Target, the laminin G-like domain of mouse Protein crumbs homolog 2: TFSVVSGSSVWGLVPAAASLGLALRFRTTLLAGTLATLKDTRDSLELVLVGAVLQATLSRHGTAVLILTLPDLALNDGHWHQVEVTLHLGTLELRLWHEGCPGQLCVASGPVATGPTASVASGPPGSYSIYLGGGVFAGCFQDVRVEGHLLLPEELKGTVLLGC

Starting binder, a nanobody (VHH): QLQLVESGGGLVQPGGSLRLSCAASGFTISSNWMAWVRQPHGKGLEYIAQIIGKKGYPHYSDSVKGRFTISRDNAKNTLYLQMNSLKPEDTAMYYCAKSDYYVFSLDSYKGQGTQVTVSS

The site lies mostly on β-strands of the target, taking in V50, V53, Q55, the stretch from T63 to T69, S109 and G110, with L31, G51 and D72 contributed by loops. Much of it is aliphatic, with a few polar groups among the valines, leucines and isoleucine.

All structures are computed, and the effect of each mutation is judged from how a prediction rates the interface, with nothing measured. Residues are numbered sequentially along each chain, not by an antibody scheme. Each mutant is built on and compared with the parent, meaning the best design up to that point. The first parent is the starting nanobody, which has no reliable placement on the target.

Y57→M, in the binder's CDR2, is predicted to bind more weakly than the parent. A flexible thioether replaces an aromatic ring and its hydroxyl. Neither design docks with confidence, so the loss cannot be traced to a contact.

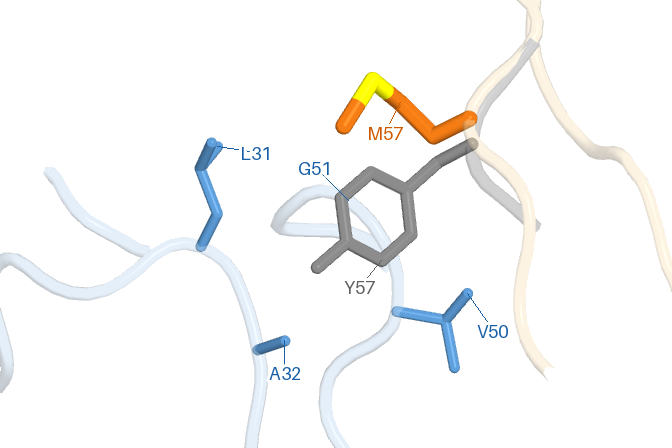
Binder mutation Y57→M, with the old side chain in gray, the new one in orange and target residues L31, A32, V50 and G51 in blue. Here and below, any dashes link polar atoms that lie close in one sampled model; a bond that most other predictions lack is treated as absent in the text.

F104→L, in CDR3, underperforms in silico. Leucine keeps the position hydrophobic but gives up the broad, flat face of phenylalanine. Size or shape may matter here, although both poses are too uncertain to show it.

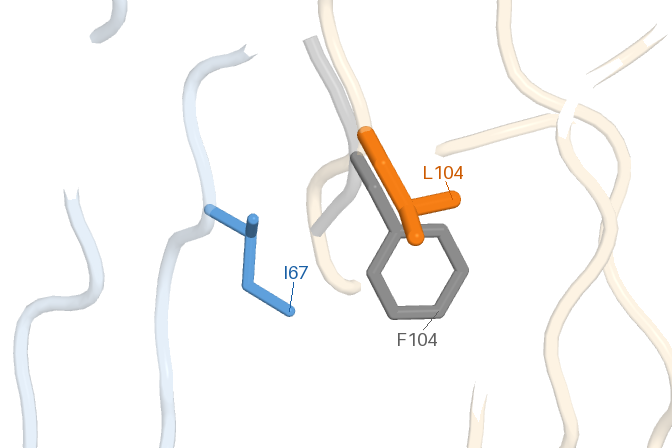
Binder mutation F104→L beside target I67.

With H59→Y, at the far end of CDR2, computed binding goes down. Tyrosine is longer than histidine and lacks its ring nitrogens. The binder's placement stays unresolved, leaving open which difference counts.

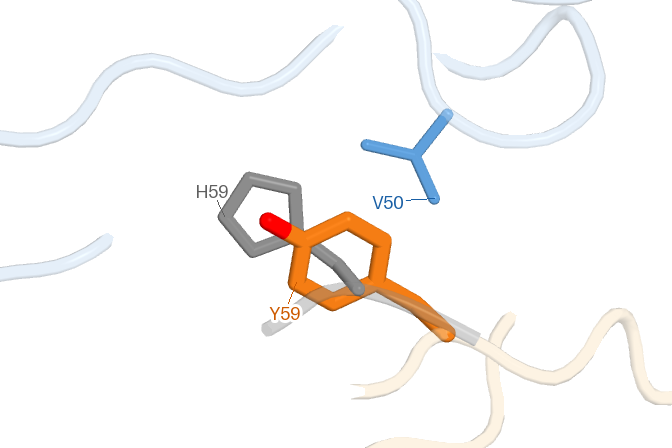
Binder mutation H59→Y beside target V50.

The opposite exchange in CDR3, Y102→H, gives weaker predicted binding. The smaller, more polar ring offers less surface to bury, but there is no dependable interface against which to check that explanation.

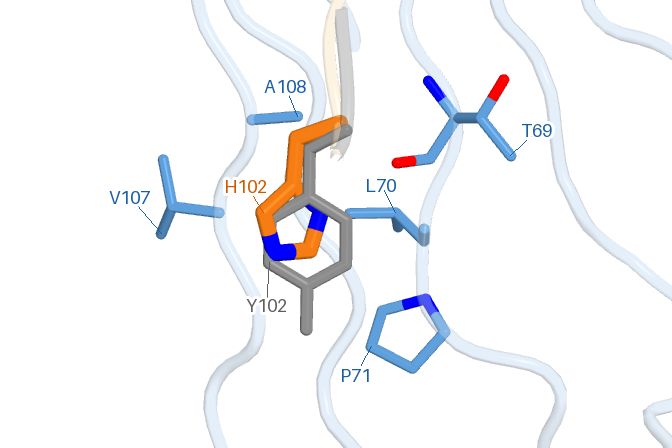
Binder mutation Y102→H with target T69, L70, P71, V107 and A108.

Y57→T puts a short, β-branched residue in CDR2, and the mutant underperforms in silico, again without a settled pose. Since neither methionine's nonpolar chain nor threonine's hydroxyl substitutes for tyrosine, the ring may be the useful feature.

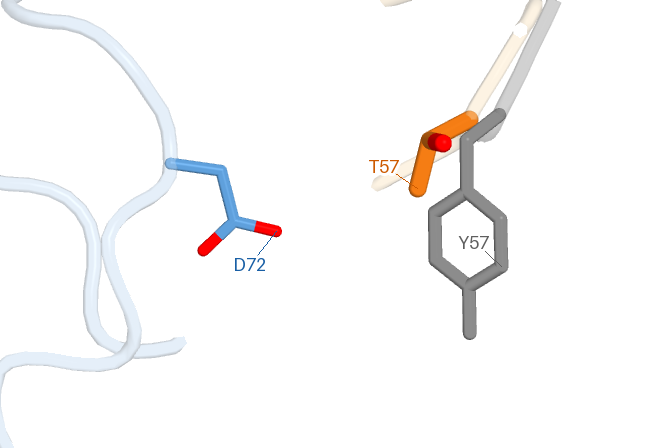
Y57→T with target D72, the old binder superposed on the new pose.

Combining Y57→I in CDR2 with Y102→S in CDR3 lowers computed binding. Two aromatic rings are removed at once, one for a branched hydrocarbon and one for a small alcohol. The docking remains uncertain, and the two effects cannot be separated.

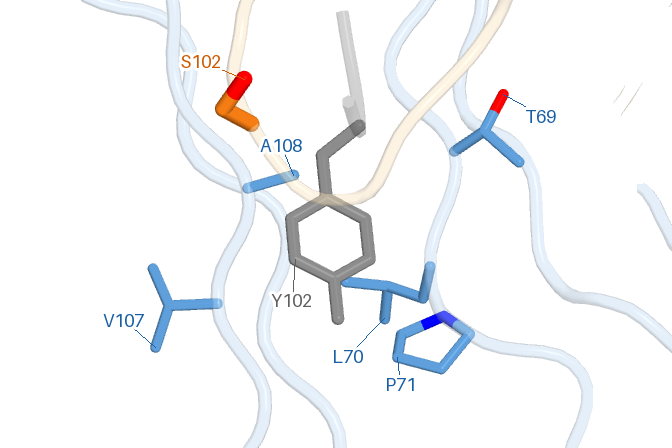
Binder mutation Y102→S with target T69, L70, P71, V107 and A108.

Q50→T, where the binder's strand enters CDR2, is predicted to bind more weakly. Threonine can still form hydrogen bonds but has less reach than the glutamine amide. Neither model is reliable enough to identify a lost partner.

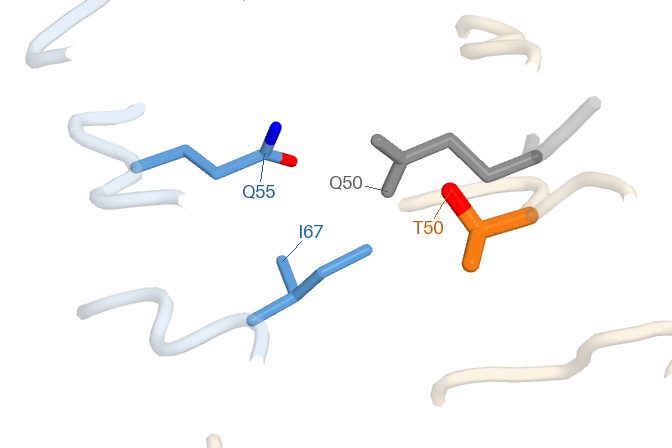
Binder mutation Q50→T with target Q55 and I67.

For H59→I, predicted binding is weaker, and no trustworthy pose emerges. Both an aromatic and an aliphatic replacement now trail histidine, which suggests that extra hydrophobic surface alone does not help at this position.

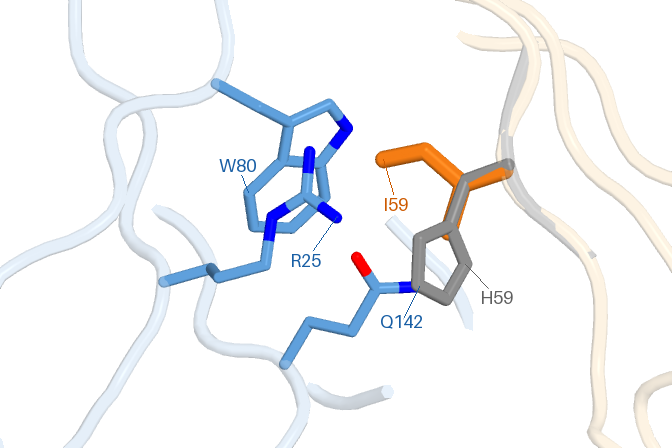
H59→I with target R25, W80 and Q142, the old binder superposed on the new pose.

The double mutant I52→L and L106→N underperforms in silico. The first mutation moves a side-chain branch in CDR2, and the second makes a hydrophobic CDR3 position polar. With the complex poorly defined, contacts offer no explanation.

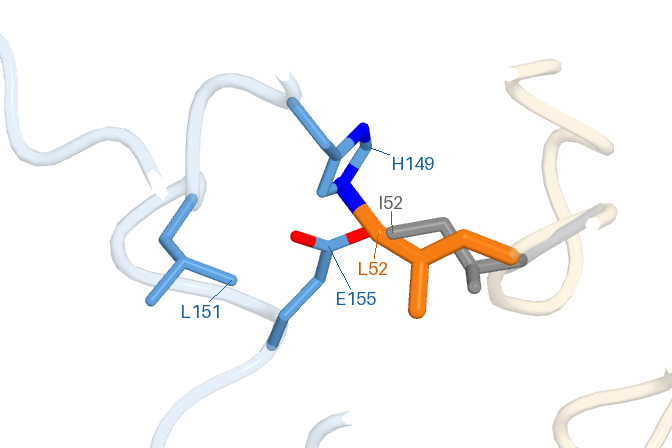
I52→L with target H149, L151 and E155, the old binder superposed on the new pose.

When P58→L in CDR2 is paired with L106→M in CDR3, computed binding goes down. Leucine releases proline's backbone constraint while adding bulk, and methionine replaces a branched chain with a linear one. The pose is still doubtful, and either change could be responsible.

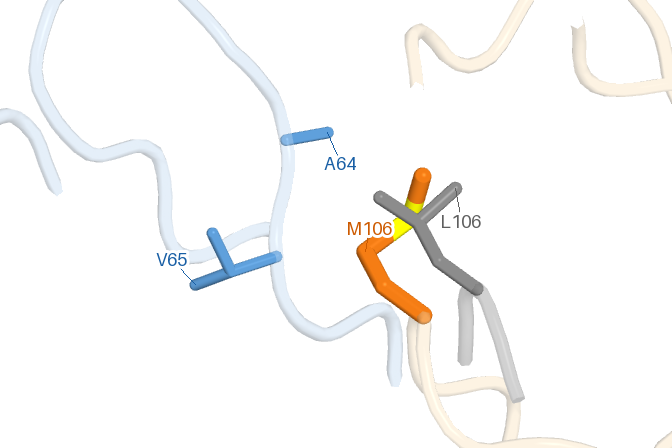
Binder mutation L106→M with target A64 and V65.

S105→W, in CDR3, weakens predicted binding. A large indole may be hard to accommodate where a serine sat, though the uncertain docking cannot establish a clash.

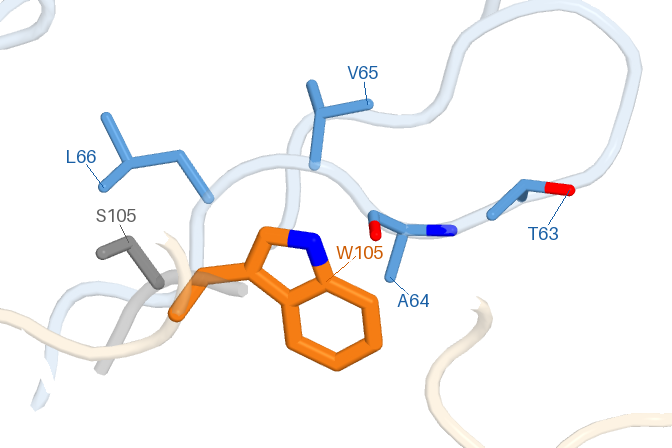
Binder mutation S105→W with target T63, A64, V65 and L66.

The mutant carrying P58→W and F104→M is predicted to bind more weakly. It adds an aromatic ring to CDR2 and removes one from CDR3, without yielding a credible pose to interpret. The starting sequence remains the parent.

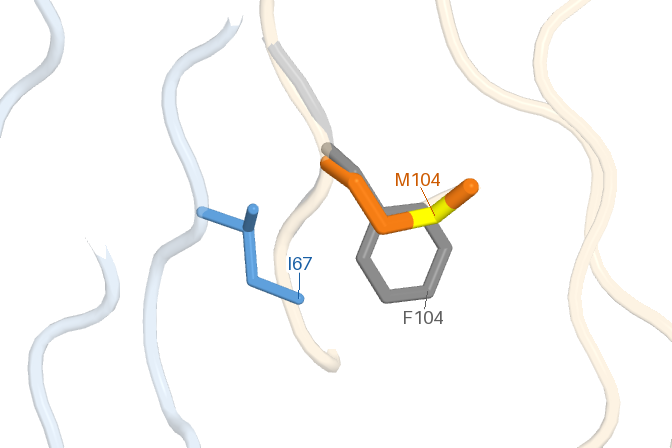
Binder mutation F104→M beside target I67.

I52→V, in CDR2, is predicted to bind more tightly. Where the parent has no reliable pose, this mutant docks with binder V52 resting against target V50 and V53. Valine keeps isoleucine's β-branch and is one carbon smaller, so it plausibly lets CDR2 sit closer to this nonpolar patch. The mutant becomes the parent.

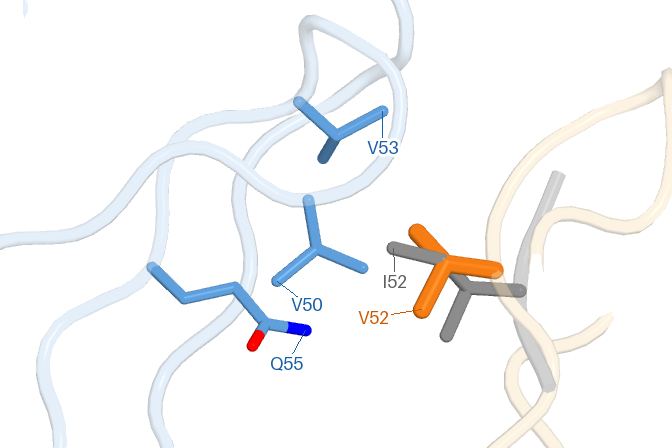
Binder mutation I52→V with target V50, V53 and Q55.

With P58→G, computed binding goes up sharply. The proline only grazes target V50, and the glycine makes no persistent target contact. Elsewhere, binder framework residue Y47 gains a backbone hydrogen bond to target T63, while binder Y102 loses its packing against target A108. The benefit therefore appears indirect: glycine allows backbone angles that proline forbids and may let neighbouring residues settle differently. G58 is carried forward with V52.

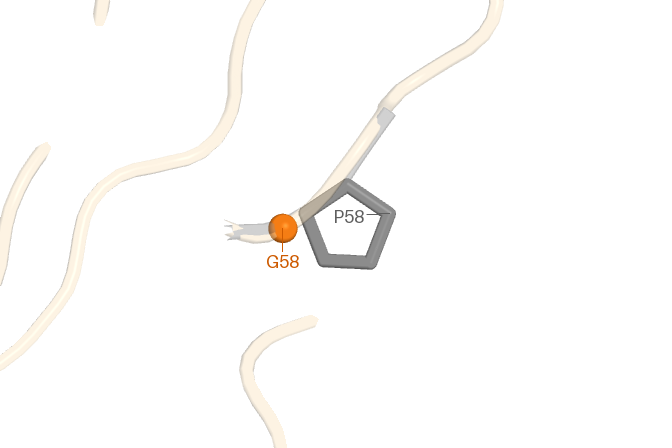
Binder mutation P58→G, with no target residue near enough to be drawn.

D107→E, in CDR3, underperforms the parent in silico. The charge is unchanged and neither side chain holds a steady contact with the target, yet the hydrogen bond between binder Y47 and target T63 disappears. The extra methylene may shift CDR3 and, through it, the seating of the binder. D107 is retained.

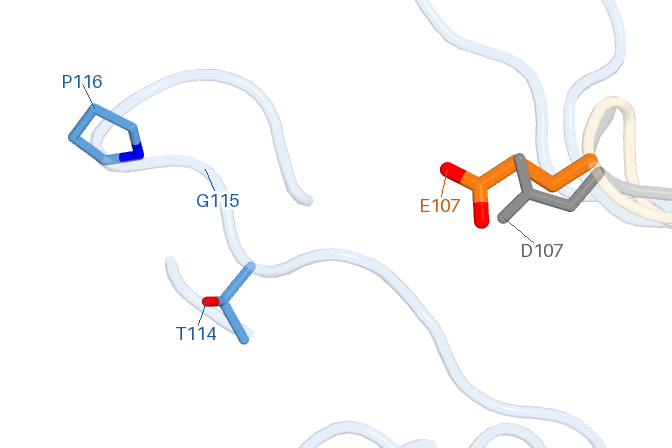
Binder mutation D107→E with target T114, G115 and P116.

For F104→P, predicted binding is much weaker. In the parent, binder F104 lies against target I67, and the two residues share a main-chain hydrogen bond of the kind that pairs β-strands. The mutant can no longer be placed with confidence. Proline lacks an amide hydrogen, fits strands poorly and removes the aromatic ring, so it probably disrupts both interactions.

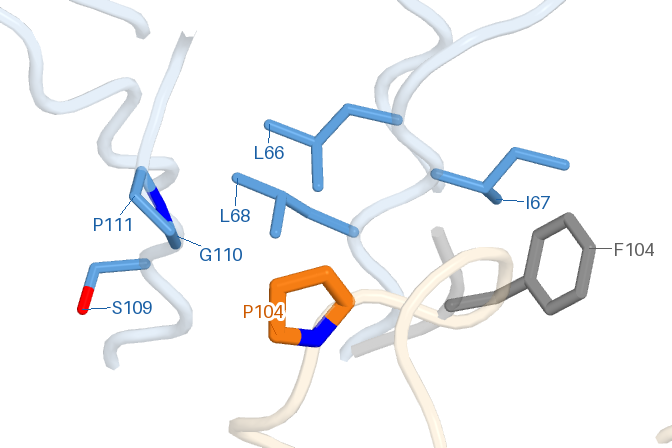
Binder mutation F104→P with target L66, I67, L68, S109, G110 and P111.

Together, S105→N and L106→F send computed binding steeply down. In the parent, binder S105 brushes target V65 and L66, and binder L106 nestles against V65, whereas the mutant has no dependable pose. Both mutations add bulk next to the target strand, so crowding is a reasonable guess, but neither can be singled out. The parent is kept.

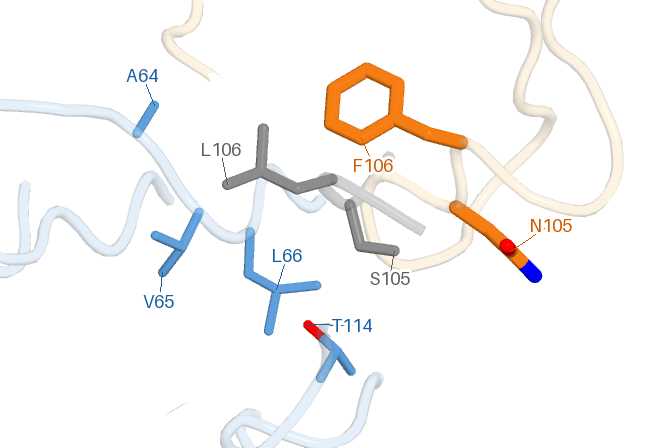
S105→N and L106→F with target A64, V65, L66 and T114, the mutant superposed on the parent's pose.

W33→P in CDR1, combined with Y101→Q in CDR3, outperforms the parent in silico. The tryptophan makes only glancing contact with target T69, while the proline packs against it, and binder Q50 gains packing against target I67. Binder position 101 has no lasting target contact before or after. The compact proline may permit a closer approach, but no mutant isolates it, so the gain belongs to the pair and both mutations are kept.

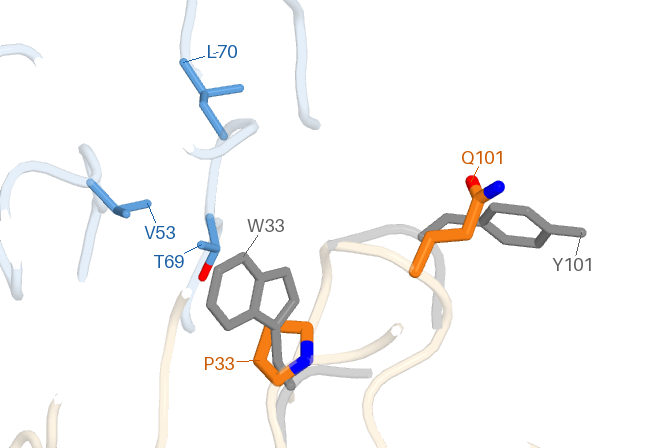
Binder mutations W33→P and Y101→Q with target V53, T69 and L70.

The best design of the series carries W33→P, I52→V, P58→G and Y101→Q. Its predicted binding is far stronger than that of the starting nanobody, and its interface is modelled with confidence.

Final sequence: QLQLVESGGGLVQPGGSLRLSCAASGFTISSNPMAWVRQPHGKGLEYIAQIVGKKGYGHYSDSVKGRFTISRDNAKNTLYLQMNSLKPEDTAMYYCAKSDQYVFSLDSYKGQGTQVTVSS

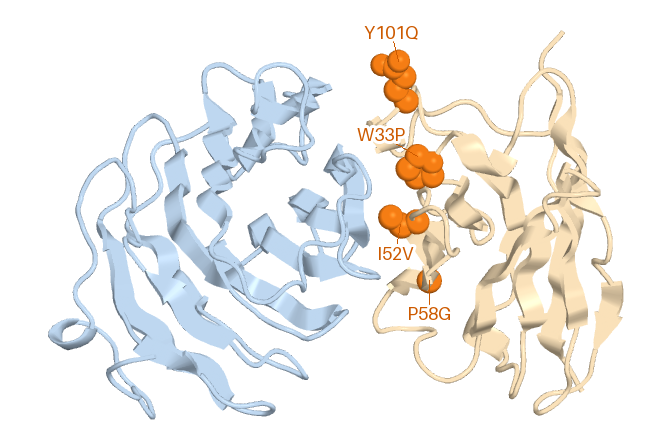
The whole final complex, with the target in pale blue, the binder in pale orange and the side chains that differ from the start as orange spheres.

The predictions favor a binder that lays CDR3 along the target strand from V65 to T69. Binder Y102 and F104 form main-chain hydrogen bonds with target T69 and I67, respectively, and pack against those same residues, while binder V103 covers target L68 and binder L106 covers target V65. The preferred pattern is aromatic at 102 and 104, aliphatic at 103 and 106, and small at 105, although 103 is never varied and 106 changes only in double mutants.

A second group of contacts centres on target V50. Binder V52 meets target V50 and V53, binder Y57 spans target L31, V50 and G51, and binder H59 also leans on V50. Here the models prefer a small branched hydrophobe at 52, tyrosine at 57 and histidine at 59, with glycine at 58 apparently helping through the backbone. Binder Q50 suits a long polar side chain, hydrogen bonding to target Q55 while touching I67. Binder Y47 lies against target A64 and I67 and makes a backbone hydrogen bond to T63, binder K54 makes another to target D72, and the compact binder P33 sits on target T69.

The changes most clearly disfavored are proline at binder position 104 and added bulk at 105 and 106 together. Lengthening D107 also costs predicted binding, despite its lack of steady contact. Replacing Q50, Y57, H59 or Y102 looks unfavorable too, though that evidence comes from designs without a reliable pose. Overall, the predictions favor an extended CDR3 free to pair with the target strand, supported by close-fitting nonpolar side chains over the target's valines.